A surface made largely of leucines and alanines gives a binder plenty to bury but few directional bonds to fix its position. That was the problem posed by this site on 5-formyltetrahydrofolate cyclo-ligase from Leptospira, where a mostly nonpolar helical face lay beside loops bearing glutamates and a serine. The binder was a nanobody, numbered here sequentially along its chain rather than by an antibody scheme. All structures and outcomes were computational predictions, and binding was never measured.

Target sequence: MKLQSRNALRTLLTLLEEREKKDLAILEFLKEITFDARKIIAYSPDKWEVKVDPKVLGWEHSGKEIYFPRIQDEKLEFILPEAWESGPFGILEPKGTKTLNFKDAEWIIVPALGYDQLGYRLGRGGGFYDRTLFEMDFTKLIGLTYEELFPASFAKEDHDIRVGTIVTEKKIYQIV

Starting nanobody: EVQLVESGGGLVQAGGSLRLSCVASGIDRSPLAYAWYRQPPGNERDWVATIFRKNGIAADSVKGRFTVSRDNAKNTLYLQMNSLEPEDTATYYCWDILKVIWGQGTLVTVSS

Modelled complex:
Amino acid sequence: MKLQSRNALRTLLTLLEEREKKDLAILEFLKEITFDARKIIAYSPDKWEVKVDPKVLGWEHSGKEIYFPRIQDEKLEFILPEAWESGPFGILEPKGTKTLNFKDAEWIIVPALGYDQLGYRLGRGGGFYDRTLFEMDFTKLIGLTYEELFPASFAKEDHDIRVGTIVTEKKIYQIV
Amino acid sequence: EVQLVESGGGLVQAGGSLRLSCVASGIDRSPLAYAWYRQPPGNERDWVATIFRKNGIAADSVKGRFTVSRDNAKNTLYLQMNSLEPEDTATYYCWDILKVIWGQGTLVTVSS
């Protein structure tokens, strides 16, 4: 079951060494991939997720528009933040007036506990990304994970999304 | 195909010790991540311990009594079980976490 796999991956993440250094290396690759992009959807990391930091990525003064998720009616809306507030599940959510339709994003960087060899994502179990991005062109989705945890196997469901690019601290994987 | 085979189970008196082994075969390299689970009679499988490379962690219920370790040259995972109690009676399974491959199990019976 997915719950068993989620718990196992969380335990491995607790045991993973040098996460901060690995996160920085992942962000170096992500900076390269996103260099020419203008409109990007990113995420606010929890303790289990790769620490995407717009300052490290050089995004704050780049002219890029970085949109972040907020929960809306069992799905996600993507907002250009003017401010931040506490949201459900203890995660900060953006406040702002400008939104982005996900189909207009040049890249969508999605959070996960792990990815399989085909780019299928194992998330936290809320299903918000799967419900929101069901019809998205998967080649525009980027997943971030650690080399020693990739690939991971887990049960799949019909609504599970996949990503077209996976980045680890060691390399960029293109999924066909 | 990757296979995991547990061994080392048996009957032991309370306070005793056992060492379980899990041998991985059909692989080019030792799995990075293993777990031990146990299934007490009539119950669901419970997590016992996990090892990732050389770093292990055990469930609170067995912490201080059970230690997970590995020998990569032999593709073998170990569970050292000390100070065994009747409630430790279960079938013990090893699990390759990243491939989601289970062993067949080895029975441990702890008598009072």

In the starting model, the nanobody's Ala33 in CDR1 and Thr50, Phe52 and Ile57 in CDR2 covered the target helix around Thr11, Leu12 and Leu15. From CDR3, Trp95 and Ile97 continued the coverage toward target Gln4 and Ala8, while Leu98 reached the loop spanning Leu149 to Ser153. Each step was compared with the parent, the best design up to that point.

The first step, Ala33 to Phe with Ile57 to Leu, was predicted to impair binding severely. The nanobody's Ala33 had rested against target Leu12, and Ile57 against Leu15, but the variant could not be placed reliably. A phenyl ring may have been too large for a space occupied by a methyl group, although the two substitutions could not be separated.

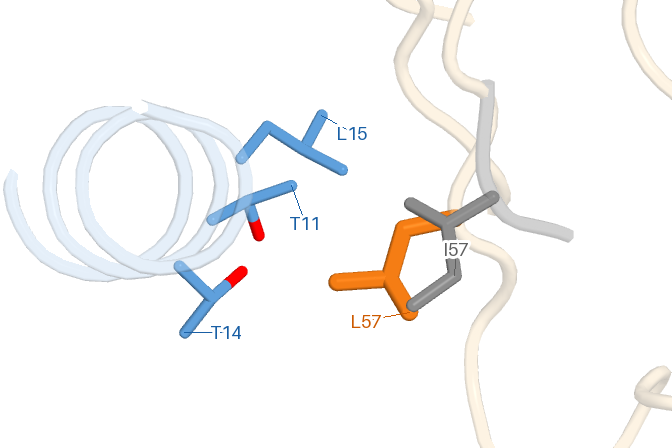
Ile57 to Leu near target Thr11, Thr14 and Leu15, with the old side chain gray, the new one orange and target residues blue. The close-ups each come from a single predicted structure, whose polar contacts are dashed; the text follows the consensus of the predictions, so the two can differ.

Arg53 to Gly with Leu98 to Asp was predicted to destabilize the complex greatly. In the parent, Arg53 formed a salt bridge with target Glu148, and Leu98 lay against target Leu149 and Ala152. No convincing arrangement emerged for the variant, plausibly because it both removed a complementary charge and put a carboxylate against nonpolar surface.

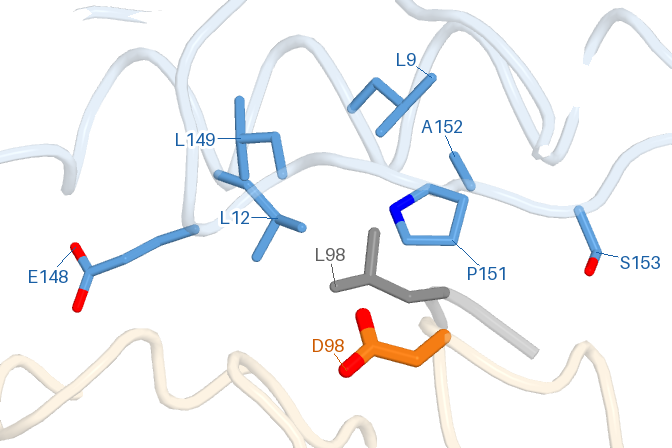
Leu98 to Asp, overlaid on the earlier design's pose, near target Leu149, Ala152 and Ser153.

On its own, Arg53 to Tyr was predicted to impair binding. The tyrosine still lay against target Glu148 and made a hydrogen bond to it, but the salt bridge was gone. A neutral donor was apparently a poorer partner for this carboxylate than a positive side chain.

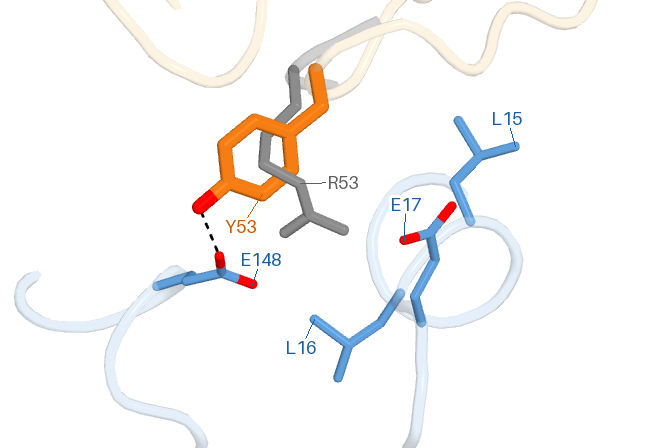
Arg53 to Tyr beside target Glu148, Leu16 and Glu17.

Phe52 to Leu with Lys99 to Leu was predicted to improve binding, and this design became the parent. Leu52 kept the ring's contacts with target Leu12, Leu15, Leu16 and Leu149 but no longer reached Glu148, from which the nanobody's Leu32 also drew back. Nearby, the nanobody's Asn55 settled against target Leu15 and gained a hydrogen bond to its backbone. The smaller side chain may have let CDR2 seat more closely. Position 99 only grazed target Ser153 before and after, though its contribution could not be excluded.

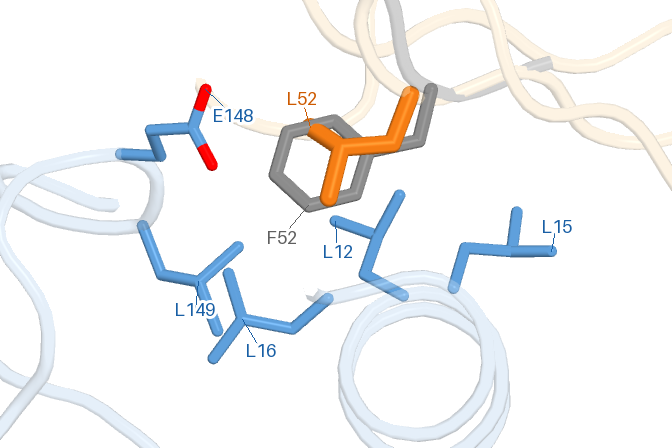
Phe52 to Leu among target Leu12, Leu15, Leu16, Glu148 and Leu149.

Shortening Ile97 to Val was predicted to destabilize the complex. Isoleucine had spanned target Ala8 and Leu12, a helical turn apart, whereas valine reached only Leu12. The nanobody's Leu32 regained contact with target Glu148, but this apparently did not make up for the lost coverage of the helix.

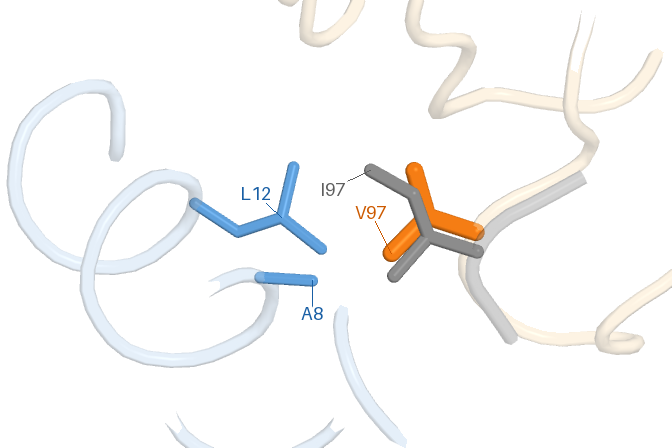
Ile97 to Val opposite target Ala8 and Leu12.

The combination of Leu52 to Tyr, Asn55 to Val, Gly56 to Ser and Leu98 to Tyr was predicted to impair binding heavily. The model gave no dependable pose. Both leucines had fitted against nonpolar target surface and became larger phenols, while valine could not reproduce the hydrogen bonds from Asn55 to target Leu15 and Glu17. Any of these could have been responsible.

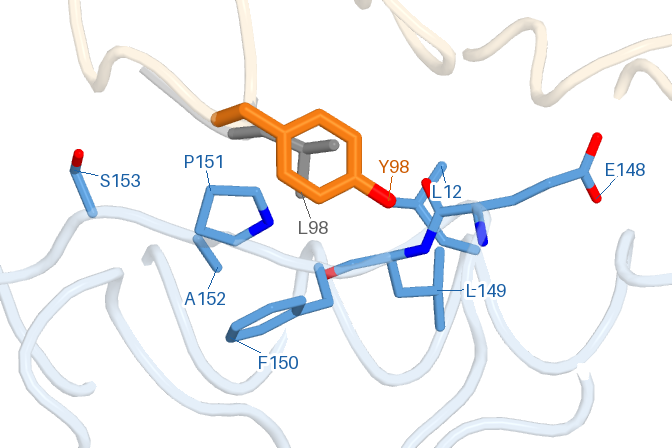
Leu98 to Tyr, superimposed on the earlier design's pose, with target Leu149, Pro151, Ala152 and Ser153.

Leu98 to Phe alone was predicted to destabilize the complex severely, leaving the nanobody's position uncertain. Leucine had fitted against target Leu149 and Ala152 while its backbone hydrogen-bonded to Ser153. Phenylalanine is also hydrophobic, so shape was the likely difficulty: a broad, rigid ring may have kept the two backbones from meeting.

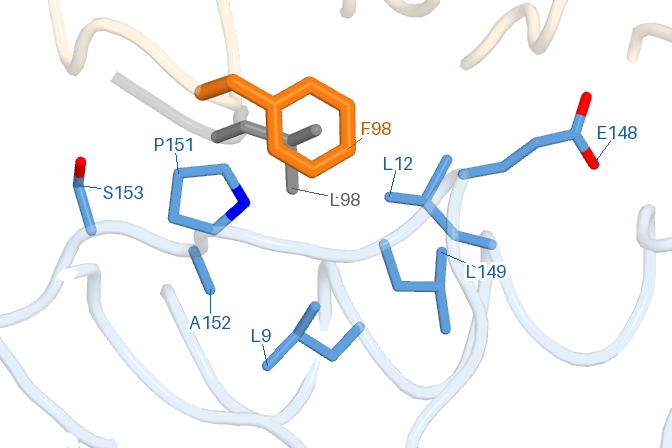
Leu98 to Phe near target Leu12, Leu149, Ala152 and Ser153.

Pairing Leu52 to Met with Leu98 to Ser was also predicted to impair binding greatly. No reliable complex was obtained. Serine would have left much of the surface of target Leu149 and Ala152 uncovered, and flexible methionine may have fitted the target's leucine cluster less well than Leu52. Neither explanation was tested separately.

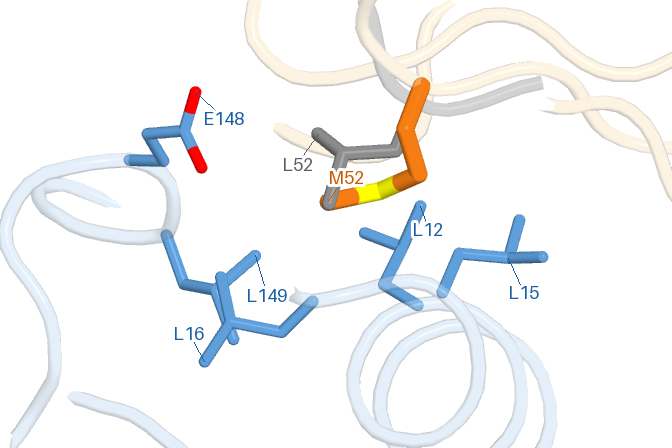
Leu52 to Met, laid over the earlier design's pose, among target Leu12, Leu15, Leu16 and Leu149.

Ile51 to Leu with Asn55 to Gln was predicted to destabilize the complex drastically. The parent's Ile51 only brushed target Leu12 and Leu15, while Asn55 linked the Leu15 backbone and Glu17. An extra methylene could have carried the amide past those partners, or the change at 51 could have reshaped CDR2. The model was too uncertain to distinguish these possibilities.

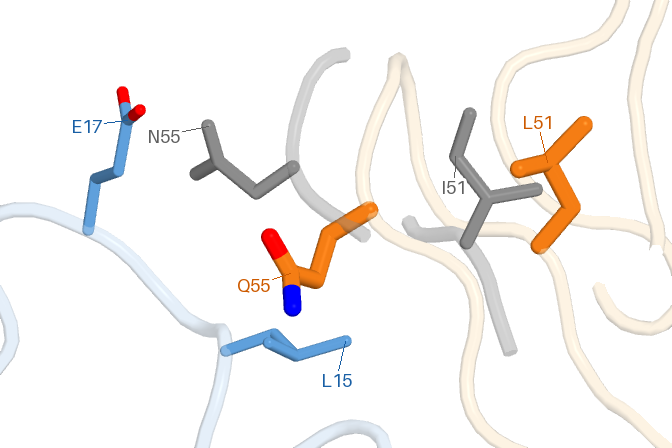
Asn55 to Gln and Ile51 to Leu, with target Leu15 and Glu17.

Asn55 to Ala with Ile57 to Glu was predicted to impair binding sharply, and no settled pose was found. Alanine removed the amide that had bonded to target Leu15 and Glu17, and glutamate put a charge where isoleucine had covered Leu15. The pair probably disturbed both the polar and nonpolar fit at this end of the helix.

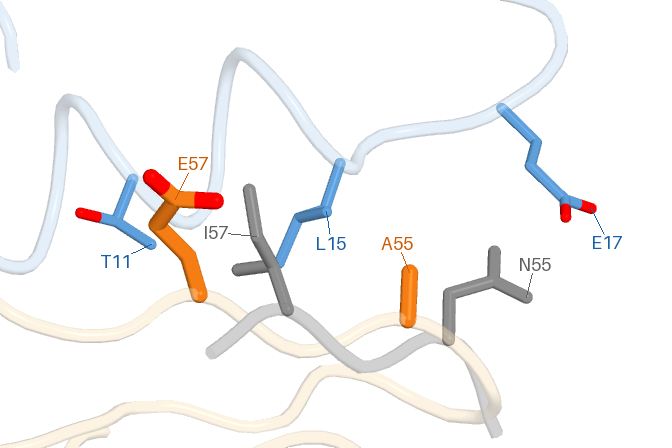
Asn55 to Ala and Ile57 to Glu near target Thr11, Leu15 and Glu17.

Gly56 to Ser with Ile97 to Leu was predicted to destabilize the complex greatly. The variant could not be positioned with confidence. The nanobody's Gly56 had hardly met target Leu15, whereas Ile97 sat directly on Ala8 and Leu12. Moving the side-chain branch may have spoiled that fit despite the unchanged size, though the serine could also have mattered.

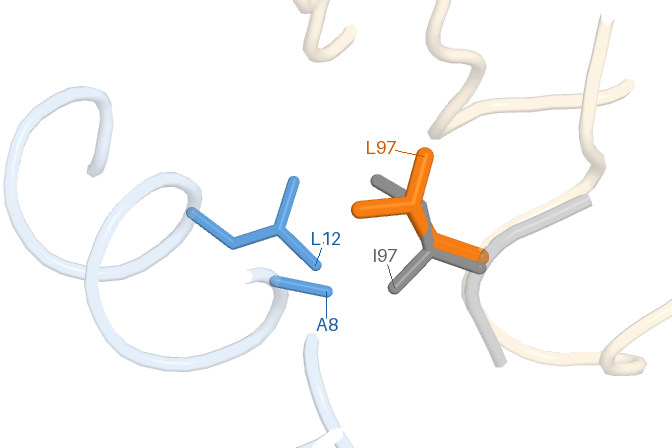
Ile97 to Leu facing target Ala8 and Leu12.

Gly56 to Leu with Leu99 to Phe was predicted to impair binding severely, again without a trustworthy pose. These positions had only skimmed target Leu15 and Ser153, respectively, so the parent's contacts did not explain so large an effect.

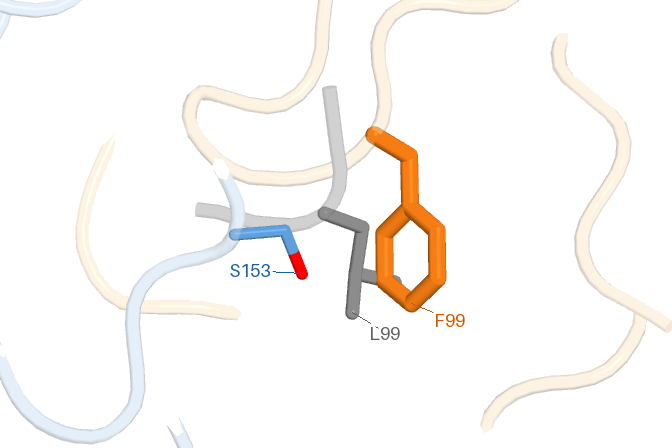
Leu99 to Phe, placed on the earlier design's pose, beside target Ser153.

Together, Arg53 to Ser, Asn55 to Tyr, Gly56 to Glu and Leu98 to Asn were predicted to destabilize the complex heavily. The nanobody's placement was unresolved. This step removed the side chains that paired with target Glu148, bonded to Leu15 and Glu17, and covered Leu149 and Ala152, so no single cause could be assigned.

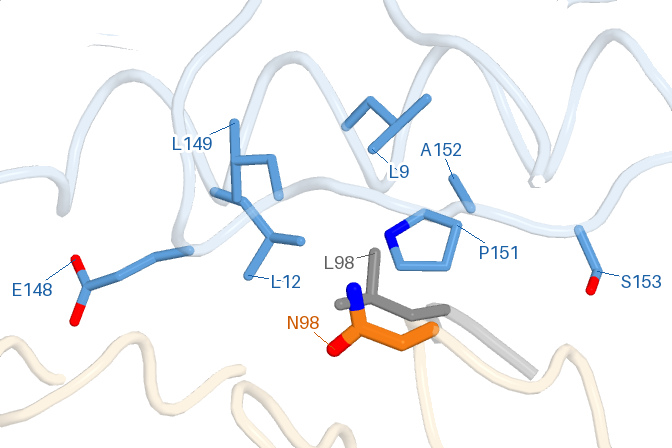
Leu98 to Asn, overlaid on the earlier design's pose, near target Glu148, Leu149, Ala152 and Ser153.

Ala33 to Ile, Leu52 to Thr, Gly56 to Asp and Ile97 to Met were jointly predicted to impair binding drastically. No credible pose remained. The parent's Ala33, Leu52 and Ile97 all converged on target Leu12, and changing their sizes and shapes at once plausibly dismantled the pocket around it.

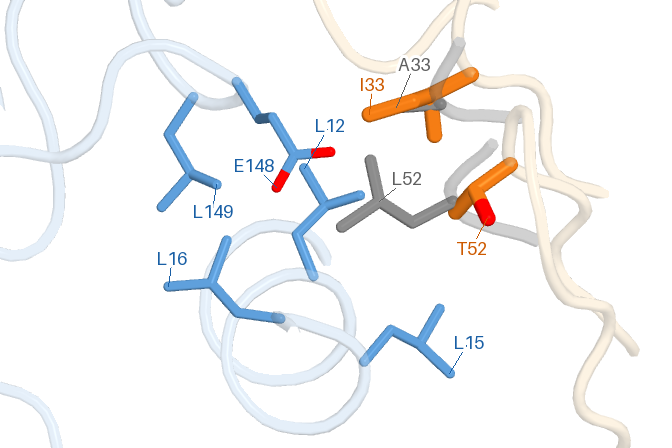
Leu52 to Thr and Ala33 to Ile around target Leu12, Leu15, Leu16 and Leu149.

Val100 to Asn was predicted to stabilize the complex, and the variant took over as parent. Like valine, asparagine lay against target Ser153. The nanobody's Leu98 lost its hydrogen bond to the serine side chain but kept the one between backbones. An amide may have suited this polar neighbor better than valine did, although no new contact accounted for the gain.

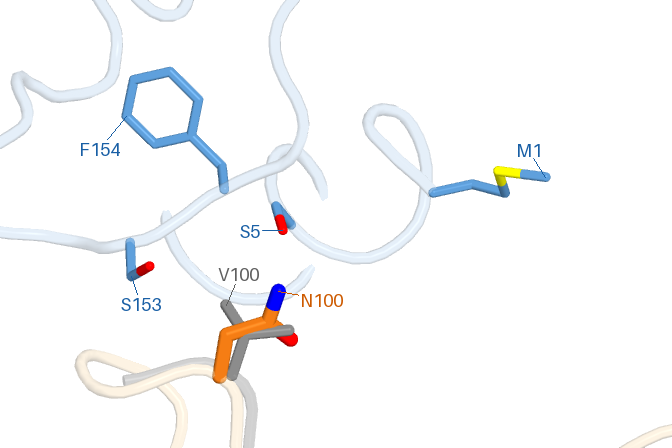
Val100 to Asn near target Ser5, Ser153 and Phe154.

Ala33 to Ile with Leu98 to Asn was predicted to impair binding greatly, and the pose became unreliable. Isoleucine may have crowded target Leu12, while asparagine offered a polar amide to Leu149 and Ala152. Both substitutions had appeared in earlier unfavorable combinations, but neither had been tried alone.

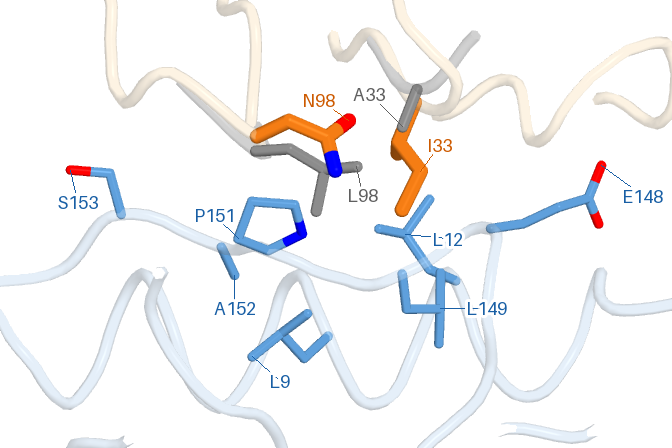
Leu98 to Asn and Ala33 to Ile, superimposed on the earlier design's pose, with target Leu12, Leu149 and Ala152.

Leu32 to Glu, Gly56 to Thr, Ile57 to Ala and Leu99 to Lys were together predicted to improve binding, and all were carried forward. Glu32 made no persistent target contact, where leucine had grazed Glu148. Thr56 and the restored Lys99 stayed at the fringe, near target Leu15 and Ser153. Ala57 only brushed target Thr11 and Leu15, giving up isoleucine's firmer contact. Less hydrophobic bulk at the rim may have helped, but the contacts did not explain the improvement or single out a substitution. The result did show that position 56 could accept a side chain.

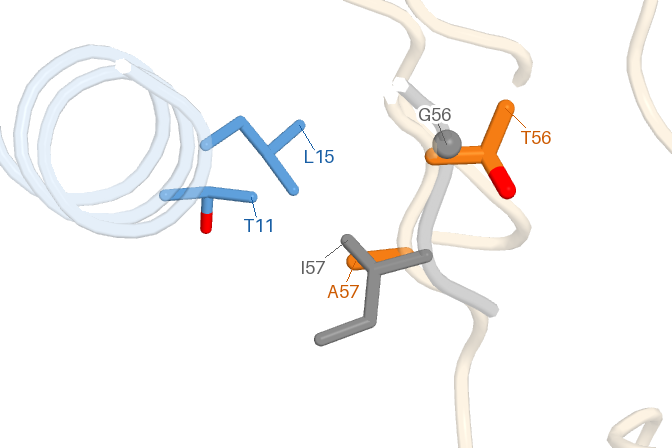
Ile57 to Ala and Gly56 to Thr beside target Thr11 and Leu15.

That design was the best overall, with a confidently modelled interface and far better predicted binding than the start. It retained Leu32 to Glu, Phe52 to Leu, Gly56 to Thr, Ile57 to Ala and Val100 to Asn.

Final nanobody: EVQLVESGGGLVQAGGSLRLSCVASGIDRSPEAYAWYRQPPGNERDWVATILRKNTAAADSVKGRFTVSRDNAKNTLYLQMNSLEPEDTATYYCWDILKNIWGQGTLVTVSS

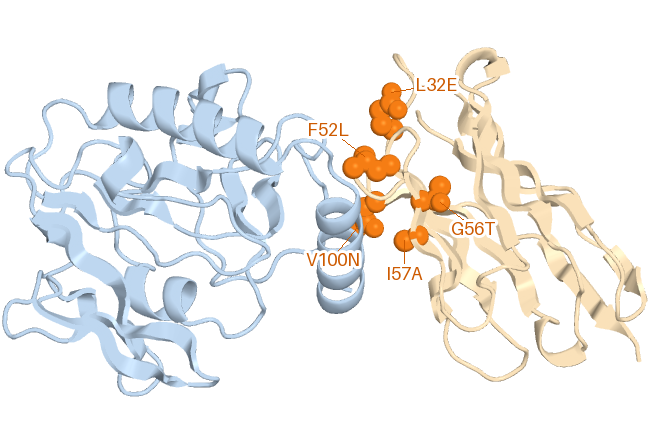
The final complex, with the target pale blue, the nanobody pale orange and the side chains that differ from the start as orange spheres.

For this target, the predictions favored a closely fitted aliphatic center. The nanobody's Ala33, Leu52 and Ile97 surrounded target Leu12, with isoleucine long enough to reach Ala8, and Thr50 and Trp95 extended the coverage along the helix. On the target's loop, they favored Leu98 against Leu149 and Ala152, with its backbone bonded to Ser153. Around this center they favored a positive charge at nanobody position 53 for target Glu148, a short amide at 55 for the Leu15 backbone and Glu17, and asparagine over valine at 100. Rim positions 32, 56, 57 and 99 accepted small or polar residues in the one favorable combination.

The clearest things to avoid, each tested alone, were an aromatic ring at nanobody position 98, a shorter side chain at 97 and trading the charge at 53 for tyrosine. Bulk at 33, polar residues at 52 or 98, and any replacement of Asn55 were also disfavored, though only in combination with other substitutions.